A phenylalanine sits on a helix of our target, and both chains of an antibody gather around its ring. The target is a type I restriction-modification DNA specificity domain-containing protein from Clostridiaceae, possibly just one domain of it. Every structure and binding effect we discuss is computed, and none is measured.

Here is the target: MFGDQNTNSKNLEKVYLKDISELITKGASPNWQGIEYVDDDTQTLFVTSENVREGYIDLSKKKYLMDAFNEKQKRSILNNGDFLINIVGASIGRAAQFNLDIKANINQAVALVRIKKGLVNDKYMLEYLNSPKALQMYKSMQVSVARANLSLQNINDLEILLPPMELQNQFANFVKQVDKLKFILHLV

And here is the starting antibody Fv: VH: QVQLVQSGAEVKKPGASVKVSCKASGYDFDYSLISWVRQAPGQGLEWMGWILPYKGVASYNQKLQGRVTMTTDTSTSTAYMELRSLRSDDTAVYYCARLVSPFLEETGYWGQGTLVTVSS VL: DIVMTQSPDSLAVSLGERATINCKSSQSLSQGNYPPFPVTWYQQKPGQPPKLLIYWTSYRASGVPDRFSGSGSGTDFTLTISSLQAEDVAVYYCQSNLVQDNTFGQGTKLEIK

Modelled complex:
């Protein structure tokens, strides 16, 4: 679906992720900030690599931090629509979109990517970030398989295939139809 | 460079089955649609179906849906099309093709074709 | 099922002249979206597999000369060759590209007049 790395059509622009993003950053450890976990869902939701799955955020196990964490880590406060990418360990490359209207922040194992408005269809980008093409790029950027980490520079330099918006939208529609077909086949 | 290499010609009797293979190289097999298209002698193109390996989904021409099965083997980058309960009007050249999905220009690469002859 | 009907079934055009091939779908090719519509055009020469020319109604495939163009909307689609060349003699097919219907037109044979 996303074209071949070795064949590039005239209709597929390649860009670096940094060039289409207004923010790329990562979170921090609460222990190094002196911030405690709390059992209070009015405080800041803390999203870690355990929550970031391929295409969704798993909130079956929620953790909260005192809002003071957000005062110390303002840059990584999540906005609705932000993309989250795991950058540490075996889950490297799992990507999800944060679509909740609540106070939230991330740890150091998660990269935050805030894309400039109007450049991408969200479904297209989410499928791309979780694609095996993207996973191949993550693997090529790593130094060691055993304790693999991606730096923020690696995320900045991620190559994005960016077709015209109208084709991104048709891709999103096509994938939704394929997912619907797959769901129907499992019910039978 | 992208290549799709199909299995050789086959001669079958009515009621038998045929399984045509299509080995892909030079691209990411899991993430491209593989379509199957046939062409009877002197006739036009007939879409049979497509399969998308990484989503695990296939779509079939409804006229053939009871008789055709498409599978893939990602470890060998090979797609398969099996047509069952063959009839004489199934005689055709069978193509696999990496066709453009609705949003990507994927080049329109086609296999060389596999002649399947069904005769008594 | 979608039916894709091409017209004419055959066409003879002088070298350097414009050739126009029409394709009509039996129903709208929208899947809940507006343009571009999912129509693909192919060229096929004797003894060869088809060759991709145009996808998504009007996007020219890599390596296809600028004289080939596609247009259309709704149910009516057109392939145009602005200045016919000798190597353009072939059969041309349109195709719908819906998730569960990828029907080809019956083909149009293009010849030099």
């Amino acid at each position: 679906m996303f074209g071949d790395q070795n064949t590039n059509s005239k209709n597929l622009e390649k860009v670096y992720l940094k060039d289409i993003s207004e923010l790329i950053t990562k979170g921090a450890s609460p222990n190094w900030q002196g911030i405690e976990y709390v059992d209070d869902d009015t405080q800041t939701l803390f999203v870690t690599s355990e929550n970031v799955r391929e295409g969704y955020i798993d909130l079956s196990k929620k953790k909260y931090l005192m809002d003071a964490f957000n005062e110390k880590q303002k840059r990584s406060i999540l906005n609705n629509g932000d993309f989250l990418i795991n950058i540490v360990g075996a889950s490297i490359g799992r990507a999800a979109q944060f679509n909740l209207d609540i106070k939230a922040n991330i740890n150091q194992a998660v990269a935050l990517v805030r894309i400039k408005k109007g450049l991408v269809n969200d479904k297209y980008m989410l499928e791309y970030l979780n694609s095996p093409k993207a996973l191949q790029m993550y693997k090529s950027m790593q130094v060691s398989v055993a304790r693999a980490n991606l730096s923020l520079q690696n995320i900045n330099d991620l190559e994005i295939l960016l077709p015209p918006m109208e084709l991104q939208n048709q891709f999103a529609n096509f994938v939704k139809q394929v997912d619907k077909l797959k769901f129907i086949l499992h019910l039978v | 460079q992208v290549q799709l290499v199909q299995s050789g010609a086959e001669v079958k009797k009515p009621g038998a089955s045929v399984k045509v293979s299509c080995k892909a190289s030079g691209y990411d097999f899991d993430y491209s649609l593989i379509s199957w298209v046939r062409q009877a002698p002197g006739q036009g193109l007939e879409w049979m179906g497509w399969i998308l390996p990484y989503k695990g989904v296939a779509s079939y021409n409804q006229k053939l849906q009871g008789r055709v099965t498409m599978t893939t083997d990602t470890s060998t980058s090979t797609a398969y099309m099996e047509l069952r309960s063959l009839r004489s009007d199934d005689t055709a050249v069978y193509y696999c093709a990496r066709l453009v999905s609705p949003f990507l220009e994927e080049t329109g690469y086609w296999g060389q074709g596999t002649l399947v002859t069904v005769s008594s | 099922d979608i039916v894709m009907t091409q017209s004419p079934d055959s066409l003879a055009v002088s070298l350097g002249e414009r050739a126009t091939i029409n394709c009509k779908s039996s129903q709208s090719l929208s899947q809940g979206n507006y343009p571009p519509f999912p129509v693909t055009w192919y060229q096929q020469k004797p003894g060869q597999p088809p060759k991709l020319l145009i996808y998504w109604t009007s996007y020219r495939a890599s390596g296809v000369p600028d004289r080939f163009s596609g247009s259309g909307s709704g149910t009516d689609f057109t392939l145009t060759i602005s200045s016919l060349q000798a190597e353009d003699v072939a059969v041309y097919y349109c195709q719908s590209n819906l998730v569960q219907d990828n029907t080809f037109g019956q083909g149009t044979k293009l010849e030099i007049k």

Numbering runs sequentially along each chain. Antibody residues always carry VH or VL, and the rest are the target's. Our phenylalanine is Phe174, in a helical stretch from Glu166 to Lys182, and the site also takes in Glu127, Pro132 and a loop around Asn11.

We begin with VL V99F, in CDR-L3, where the valine rests against Phe174 and Gln177. If this change goes ahead, the starting design is predicted to remain the better binder by far. No reliable binding arrangement emerges, so we have no new contacts to explain the loss.

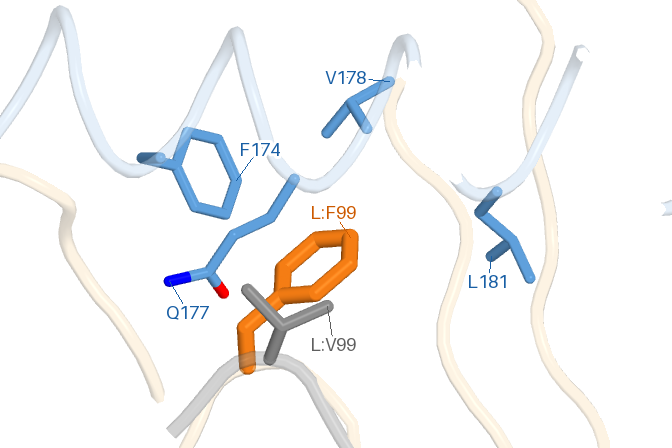
VL V99F near Phe174, Gln177, Val178 and Leu181, with the old side chain gray, the new one orange and the target blue. Each close-up shows one of several predicted models, with close polar atoms joined by dashes; some don't hold up in repeat predictions, and the text doesn't count them.

Our second trial pairs VH L104M with VL Y55H. The CDR-H3 leucine touches Met1, and the framework tyrosine hydrogen-bonds to Asn11. With both changes, predicted binding comes out about equal to the start. The antibody shifts, the methionine grazes Leu12, and the histidine finds no lasting partner. The old contacts seem dispensable, and we keep the starting design.

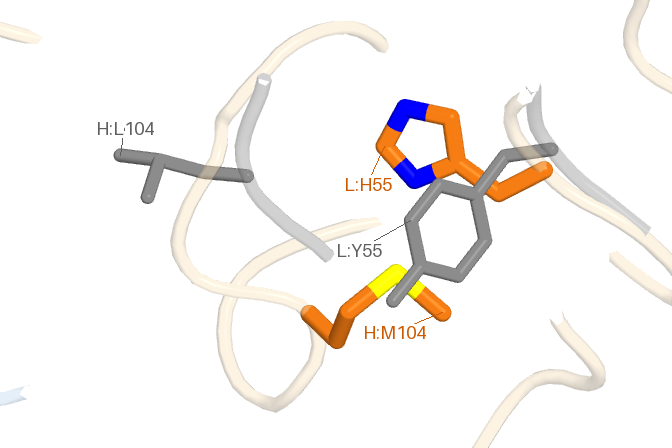
VH L104M and VL Y55H, with the old binder laid onto the new pose and no target residue near enough to draw.

Consider VH L99S with VH P102W, both in CDR-H3, where the leucine has no stable contact and the proline lies against Phe174. Together they tend to improve modelled binding. The serine stays clear of the target, while the tryptophan spreads across Phe171, Phe174 and Val175. Covering that hydrophobic patch with a broad ring is the likely gain, though the changes are not tested separately. This becomes the best design so far.

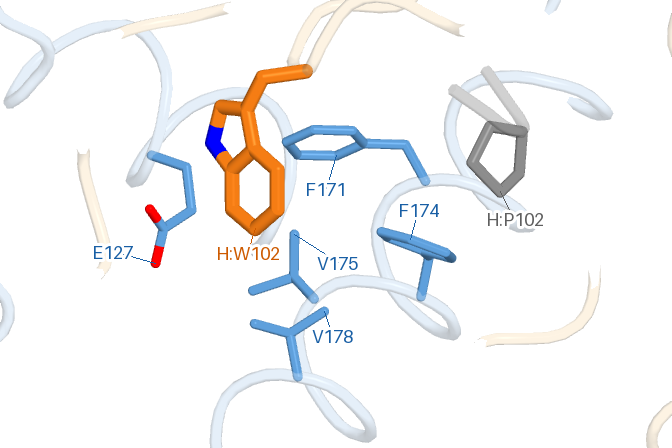
VH P102W near Glu127, Phe171, Phe174, Val175 and Val178, with the old binder laid onto the new pose.

Next come VH Y27F and VL Y59S. The first tyrosine, in CDR-H1, makes no steady contact. The second, in CDR-L2, lies against Asn11, Glu166 and Leu167 and hydrogen-bonds to Glu166. According to the prediction, the pair makes the binder worse at holding the target. Neither replacement engages, the antibody shifts, and VL Pro36 loses its packing against Glu166 and Gln170. Serine is probably too short to stand in for the ring, and we leave both changes behind.

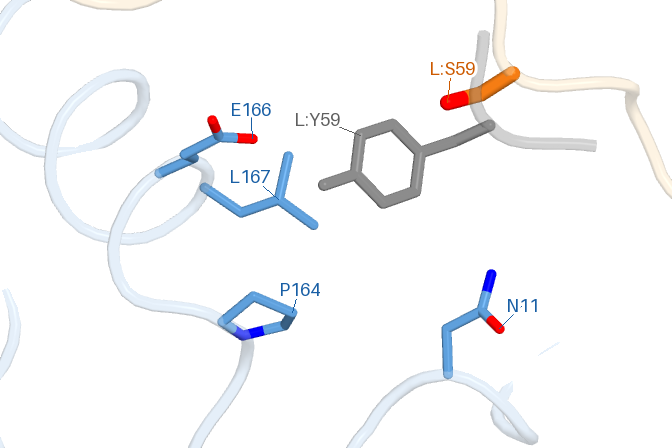
VL Y59S near Asn11, Pro164, Glu166 and Leu167.

Now we try VH K55R and VH F103L. The CDR-H2 lysine forms salt bridges with Glu127 and Asp179, while the CDR-H3 phenylalanine nestles among Tyr124, Glu127, Tyr128, Ser131 and Phe171. Should both be changed, recognition is predicted to continue about as before. Arginine keeps the bridges but approaches the similarly charged Lys123, and leucine loses the ring's contacts as the antibody shifts. The contacts don't explain why that costs so little. Neither change is kept.

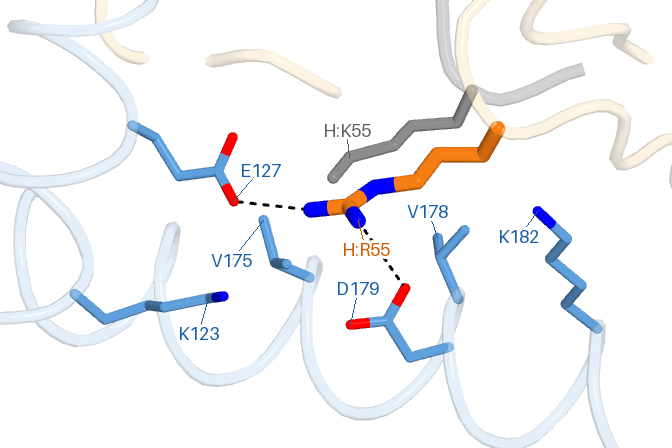
VH K55R near Lys123, Glu127, Val175, Val178, Asp179 and Lys182.

VH Y31D replaces a CDR-H1 tyrosine lying on Ser131 and Pro132. This change is expected to improve binding. The aspartate sits against Pro132 and Lys133 and hydrogen-bonds to the Lys133 backbone, while VH Asp30 reaches Pro132 and VH Tyr109 reaches Thr7. A small acidic side chain plausibly suits a spot offering both a backbone NH and a positive neighbor. We carry it forward in the best design so far.

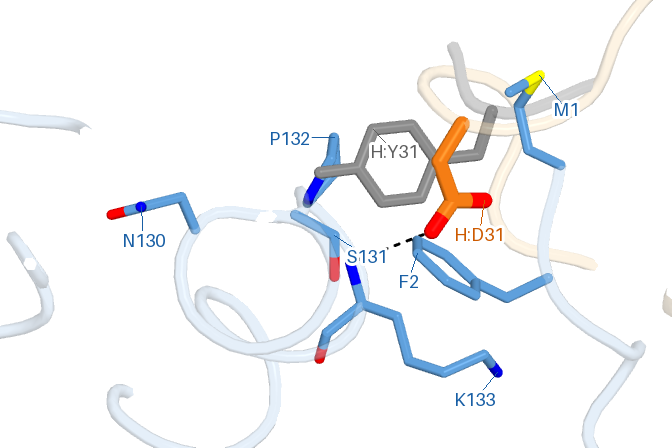
VH Y31D near Met1, Phe2, Asn130, Ser131, Pro132 and Lys133.

Trial seven combines VH L33F, at a CDR-H1 leucine touching Phe174, with VH S101W, at a CDR-H3 serine without a regular partner. If they go ahead, the best design so far is predicted to be matched as a binder. The new phenylalanine still meets Phe174, and the tryptophan settles on nothing. Bulk that covers no new surface seems to buy little, and we keep neither.

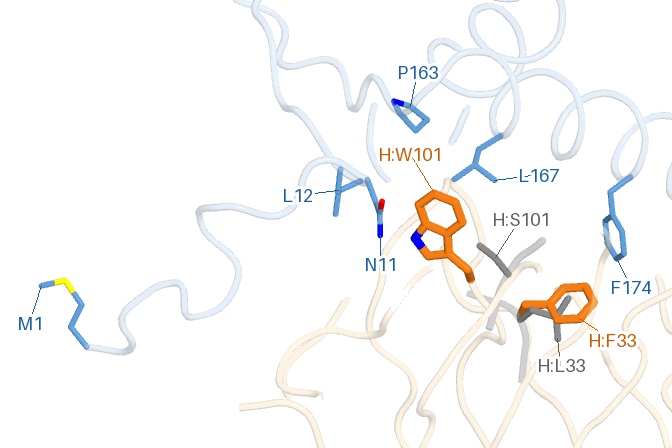
VH S101W and VH L33F near Met1, Asn11, Leu12, Pro163, Leu167 and Phe174.

Then VH L33F is paired with VH Y27G, again replacing the leucine on Phe174 and removing a tyrosine that only brushes Asp4. With these, computed binding comes out about level with the best design so far. The ring meets Phe174, glycine makes no contact, and VH Asp28 gains a salt bridge to Lys133. Apparently either hydrophobic residue serves at VH 33, and the tyrosine matters little. Our design stays as it is.

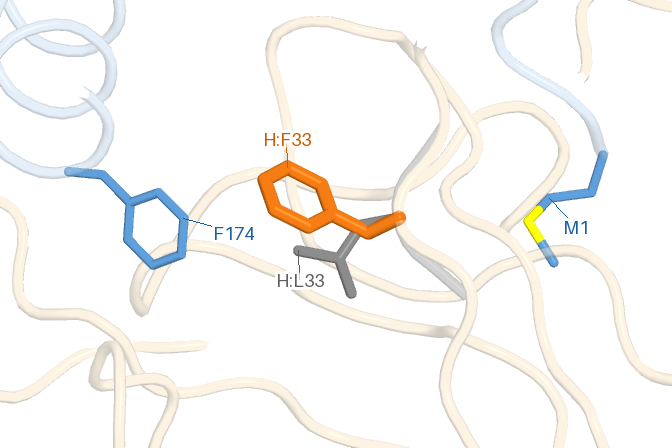
VH L33F near Met1 and Phe174.

Consider VH S32I with VL W56M. The CDR-H1 serine has no steady partner, and the CDR-L2 tryptophan covers Leu167 and Gln170. This pair tends to worsen predicted binding. Isoleucine adds no contact and methionine keeps the tryptophan's partners, but the antibody shifts. CDR-L1 picks up other contacts while VL Tyr34 loses its backbone hydrogen bond to Gln170. The rigid ring may help seat that loop, though the isoleucine could also be responsible. We drop both.

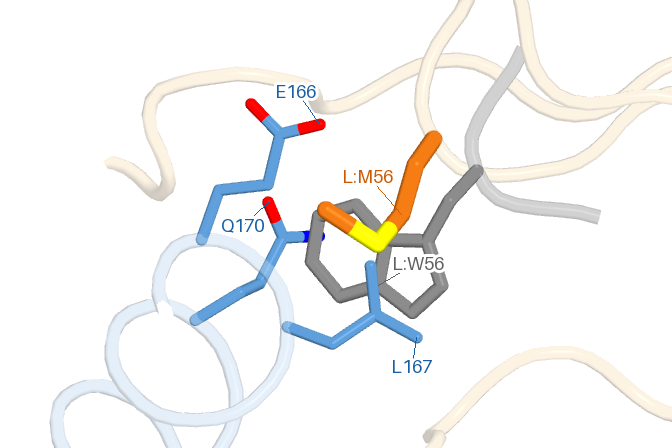
VL W56M near Glu166, Leu167 and Gln170.

We turn to VH T107Y and VL R60Y. The CDR-H3 threonine has no lasting contact, and the CDR-L2 arginine makes a backbone hydrogen bond with Asn11. According to the prediction, they make the binder no better or worse at holding the target. In a shifted pose, VH Tyr107 meets Leu12 and VL Tyr60 meets Asn8, while VH Tyr109 leaves Thr7. This looks like an even trade along the target's loop, and we pass on it.

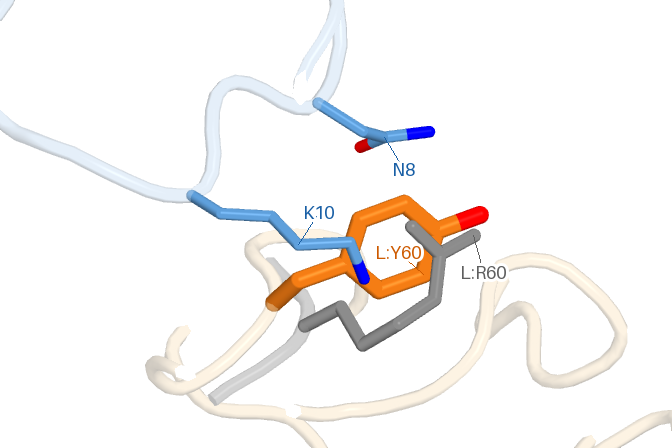
VL R60Y near Asn8 and Lys10.

VL V99F now returns on the updated design, where the valine still touches Phe174 and Gln177. Should it be made here, recognition is predicted to continue essentially unaltered. The ring keeps both partners and extends to Val178 and Leu181, while VH Phe103 loses Tyr124. Its effect seems to depend on the rest of the antibody, and even here the wider reach brings no advantage. The valine stays.

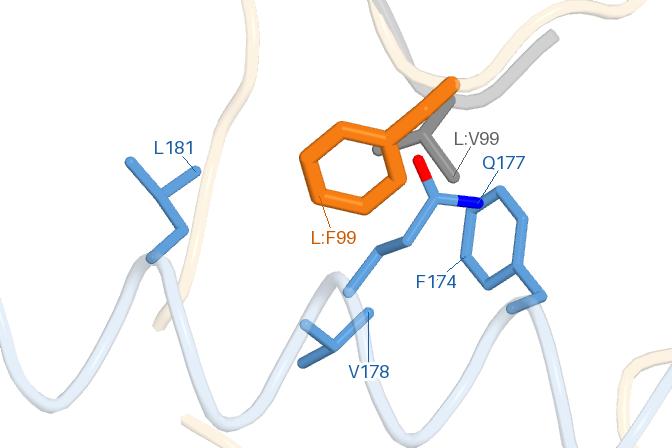
VL V99F near Phe174, Gln177, Val178 and Leu181.

Trial twelve takes VH L52F, at a CDR-H2 leucine that now has no stable contact, and VH Y109N, at the CDR-H3 tyrosine on Thr7. The pair is expected to weaken binding. Neither newcomer engages the target, and VH Phe103 slips off Phe171. Earlier variants lose the Thr7 contact without penalty, so an indirect disturbance of the loops seems more likely. Both changes are set aside.

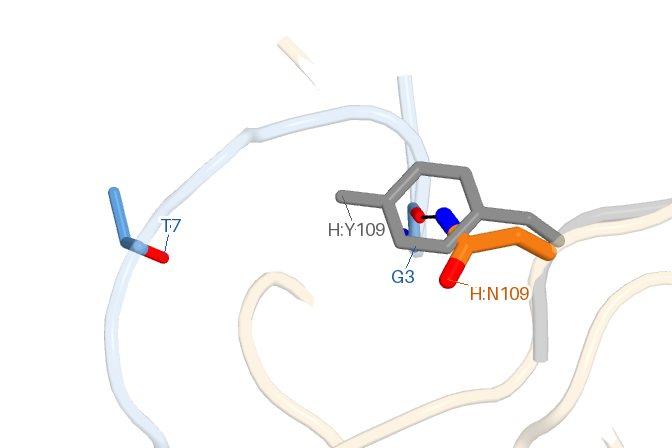
VH Y109N near Gly3 and Thr7.

Next we have VL P36S with VL V99Y. The CDR-L1 proline fits against Glu166 and Gln170, with a backbone hydrogen bond to the latter, and the valine meets Phe174 and Gln177. If these go ahead, the best design so far is predicted to be much the better binder. Serine only skims Glu166, tyrosine adds Asn173, and the antibody shifts, losing the bonds from both VL 34 and VL 36 to Gln170. Proline may hold that loop in shape, but the bulky tyrosine could share the blame. We retain neither.

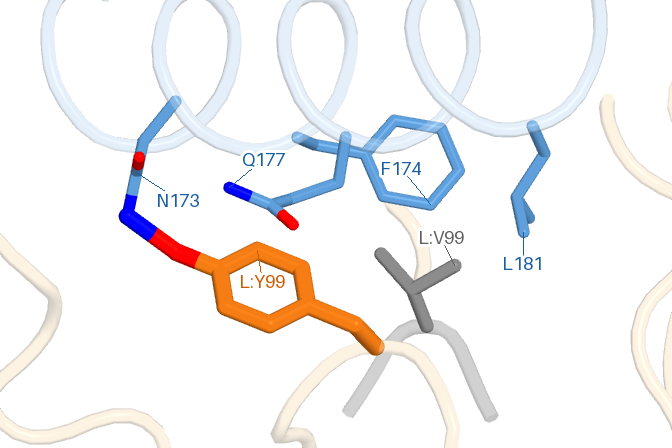
VL V99Y near Asn173, Phe174, Gln177 and Leu181.

Now take VH Y54R and VL Y55L. The CDR-H2 tyrosine hydrogen-bonds to Glu127 and leans on Pro132, while the framework tyrosine lightly touches Ser9 and Asn11. With both replaced, predicted binding comes out weaker than for the best design so far. Arginine forms salt bridges with the target's Glu54 and Glu127 and bonds to the Asn130 backbone, but leucine loses touch. VH 54 and VH Asp30 both leave Pro132, so perhaps exposed charge pairs cannot repay the lost packing. The tyrosines stay.

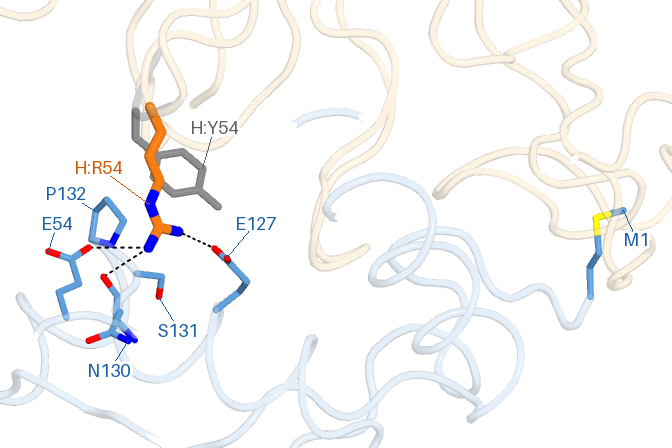
VH Y54R near the target's Met1, Glu54, Glu127, Asn130, Ser131 and Pro132.

Consider VH D28L with VH S101I. The CDR-H1 aspartate just brushes Pro132, Lys133 and Gln136, and the serine has no steady partner. Together they tend to improve computed binding. Leucine settles against Pro132 and Gln136, and isoleucine reaches Phe174, which tryptophan at this position does not. Both plausibly bury more nonpolar surface, though we cannot divide the credit. This is now the best design so far.

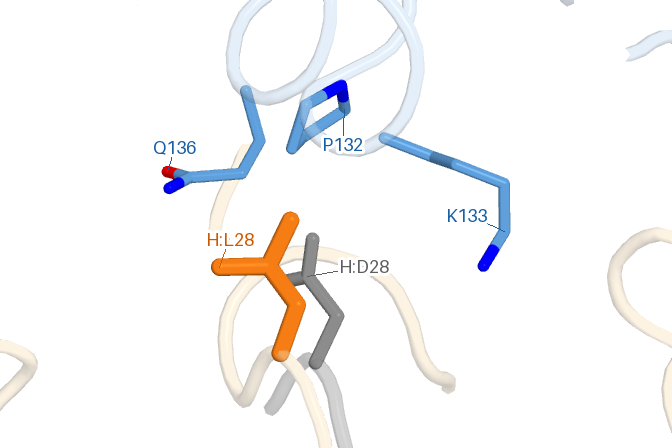
VH D28L near Pro132, Lys133 and Gln136.

On that design we try VL P38Y and VL V99F. The CDR-L1 proline makes no regular contact, and the valine remains on Phe174 and Gln177. According to the prediction, the pair makes the binder far worse at holding the target. Tyrosine grazes Gln170 and phenylalanine again extends to Val178 and Leu181. Meanwhile VH Asp31 loses its packing on Lys133, VH Trp50 leaves Val178, and VH Tyr54 loses its bond to Glu127. The added bulk may unsettle VH, though either change could be responsible. Neither is kept.

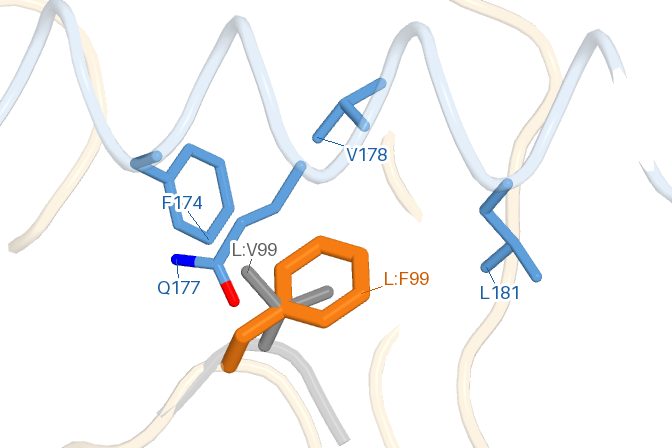
VL V99F near Phe174, Gln177, Val178 and Leu181.

The best design overall therefore carries VH D28L, Y31D, L99S, S101I and P102W, with VL unchanged. It is predicted to bind far better than the start, with a confidently modelled interface.

Here is its sequence: VH: QVQLVQSGAEVKKPGASVKVSCKASGYLFDDSLISWVRQAPGQGLEWMGWILPYKGVASYNQKLQGRVTMTTDTSTSTAYMELRSLRSDDTAVYYCARSVIWFLEETGYWGQGTLVTVSS VL: DIVMTQSPDSLAVSLGERATINCKSSQSLSQGNYPPFPVTWYQQKPGQPPKLLIYWTSYRASGVPDRFSGSGSGTDFTLTISSLQAEDVAVYYCQSNLVQDNTFGQGTKLEIK

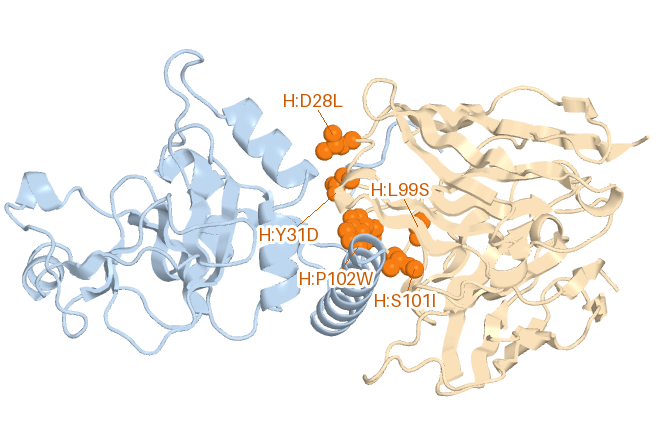
The whole final complex, with the target pale blue, the binder pale orange and side chains that differ from the start as orange spheres.

So what does this target want? The predictions favor hydrophobic cover over Phe171, Phe174 and Val175, with tryptophan at VH 102 and isoleucine at VH 101 joining VH Leu33 and VH Trp50. Around Pro132 and Lys133, they favor leucine at VH 28 and aspartate at VH 31, which forms a salt bridge with Lys133 in the final model. Nearby, they support a tyrosine at VH 54 and a positive side chain at VH 55, between Glu127 and Asp179.

Along Glu166, Leu167 and Gln170, the predictions favor keeping VL Pro36, VL Trp56 and VL Tyr59, although each is replaced only alongside another change. They argue against swapping the CDR-L1 prolines, and against an aromatic ring at VL 99, where the results range from no gain to a large loss and compact valine is the safer choice.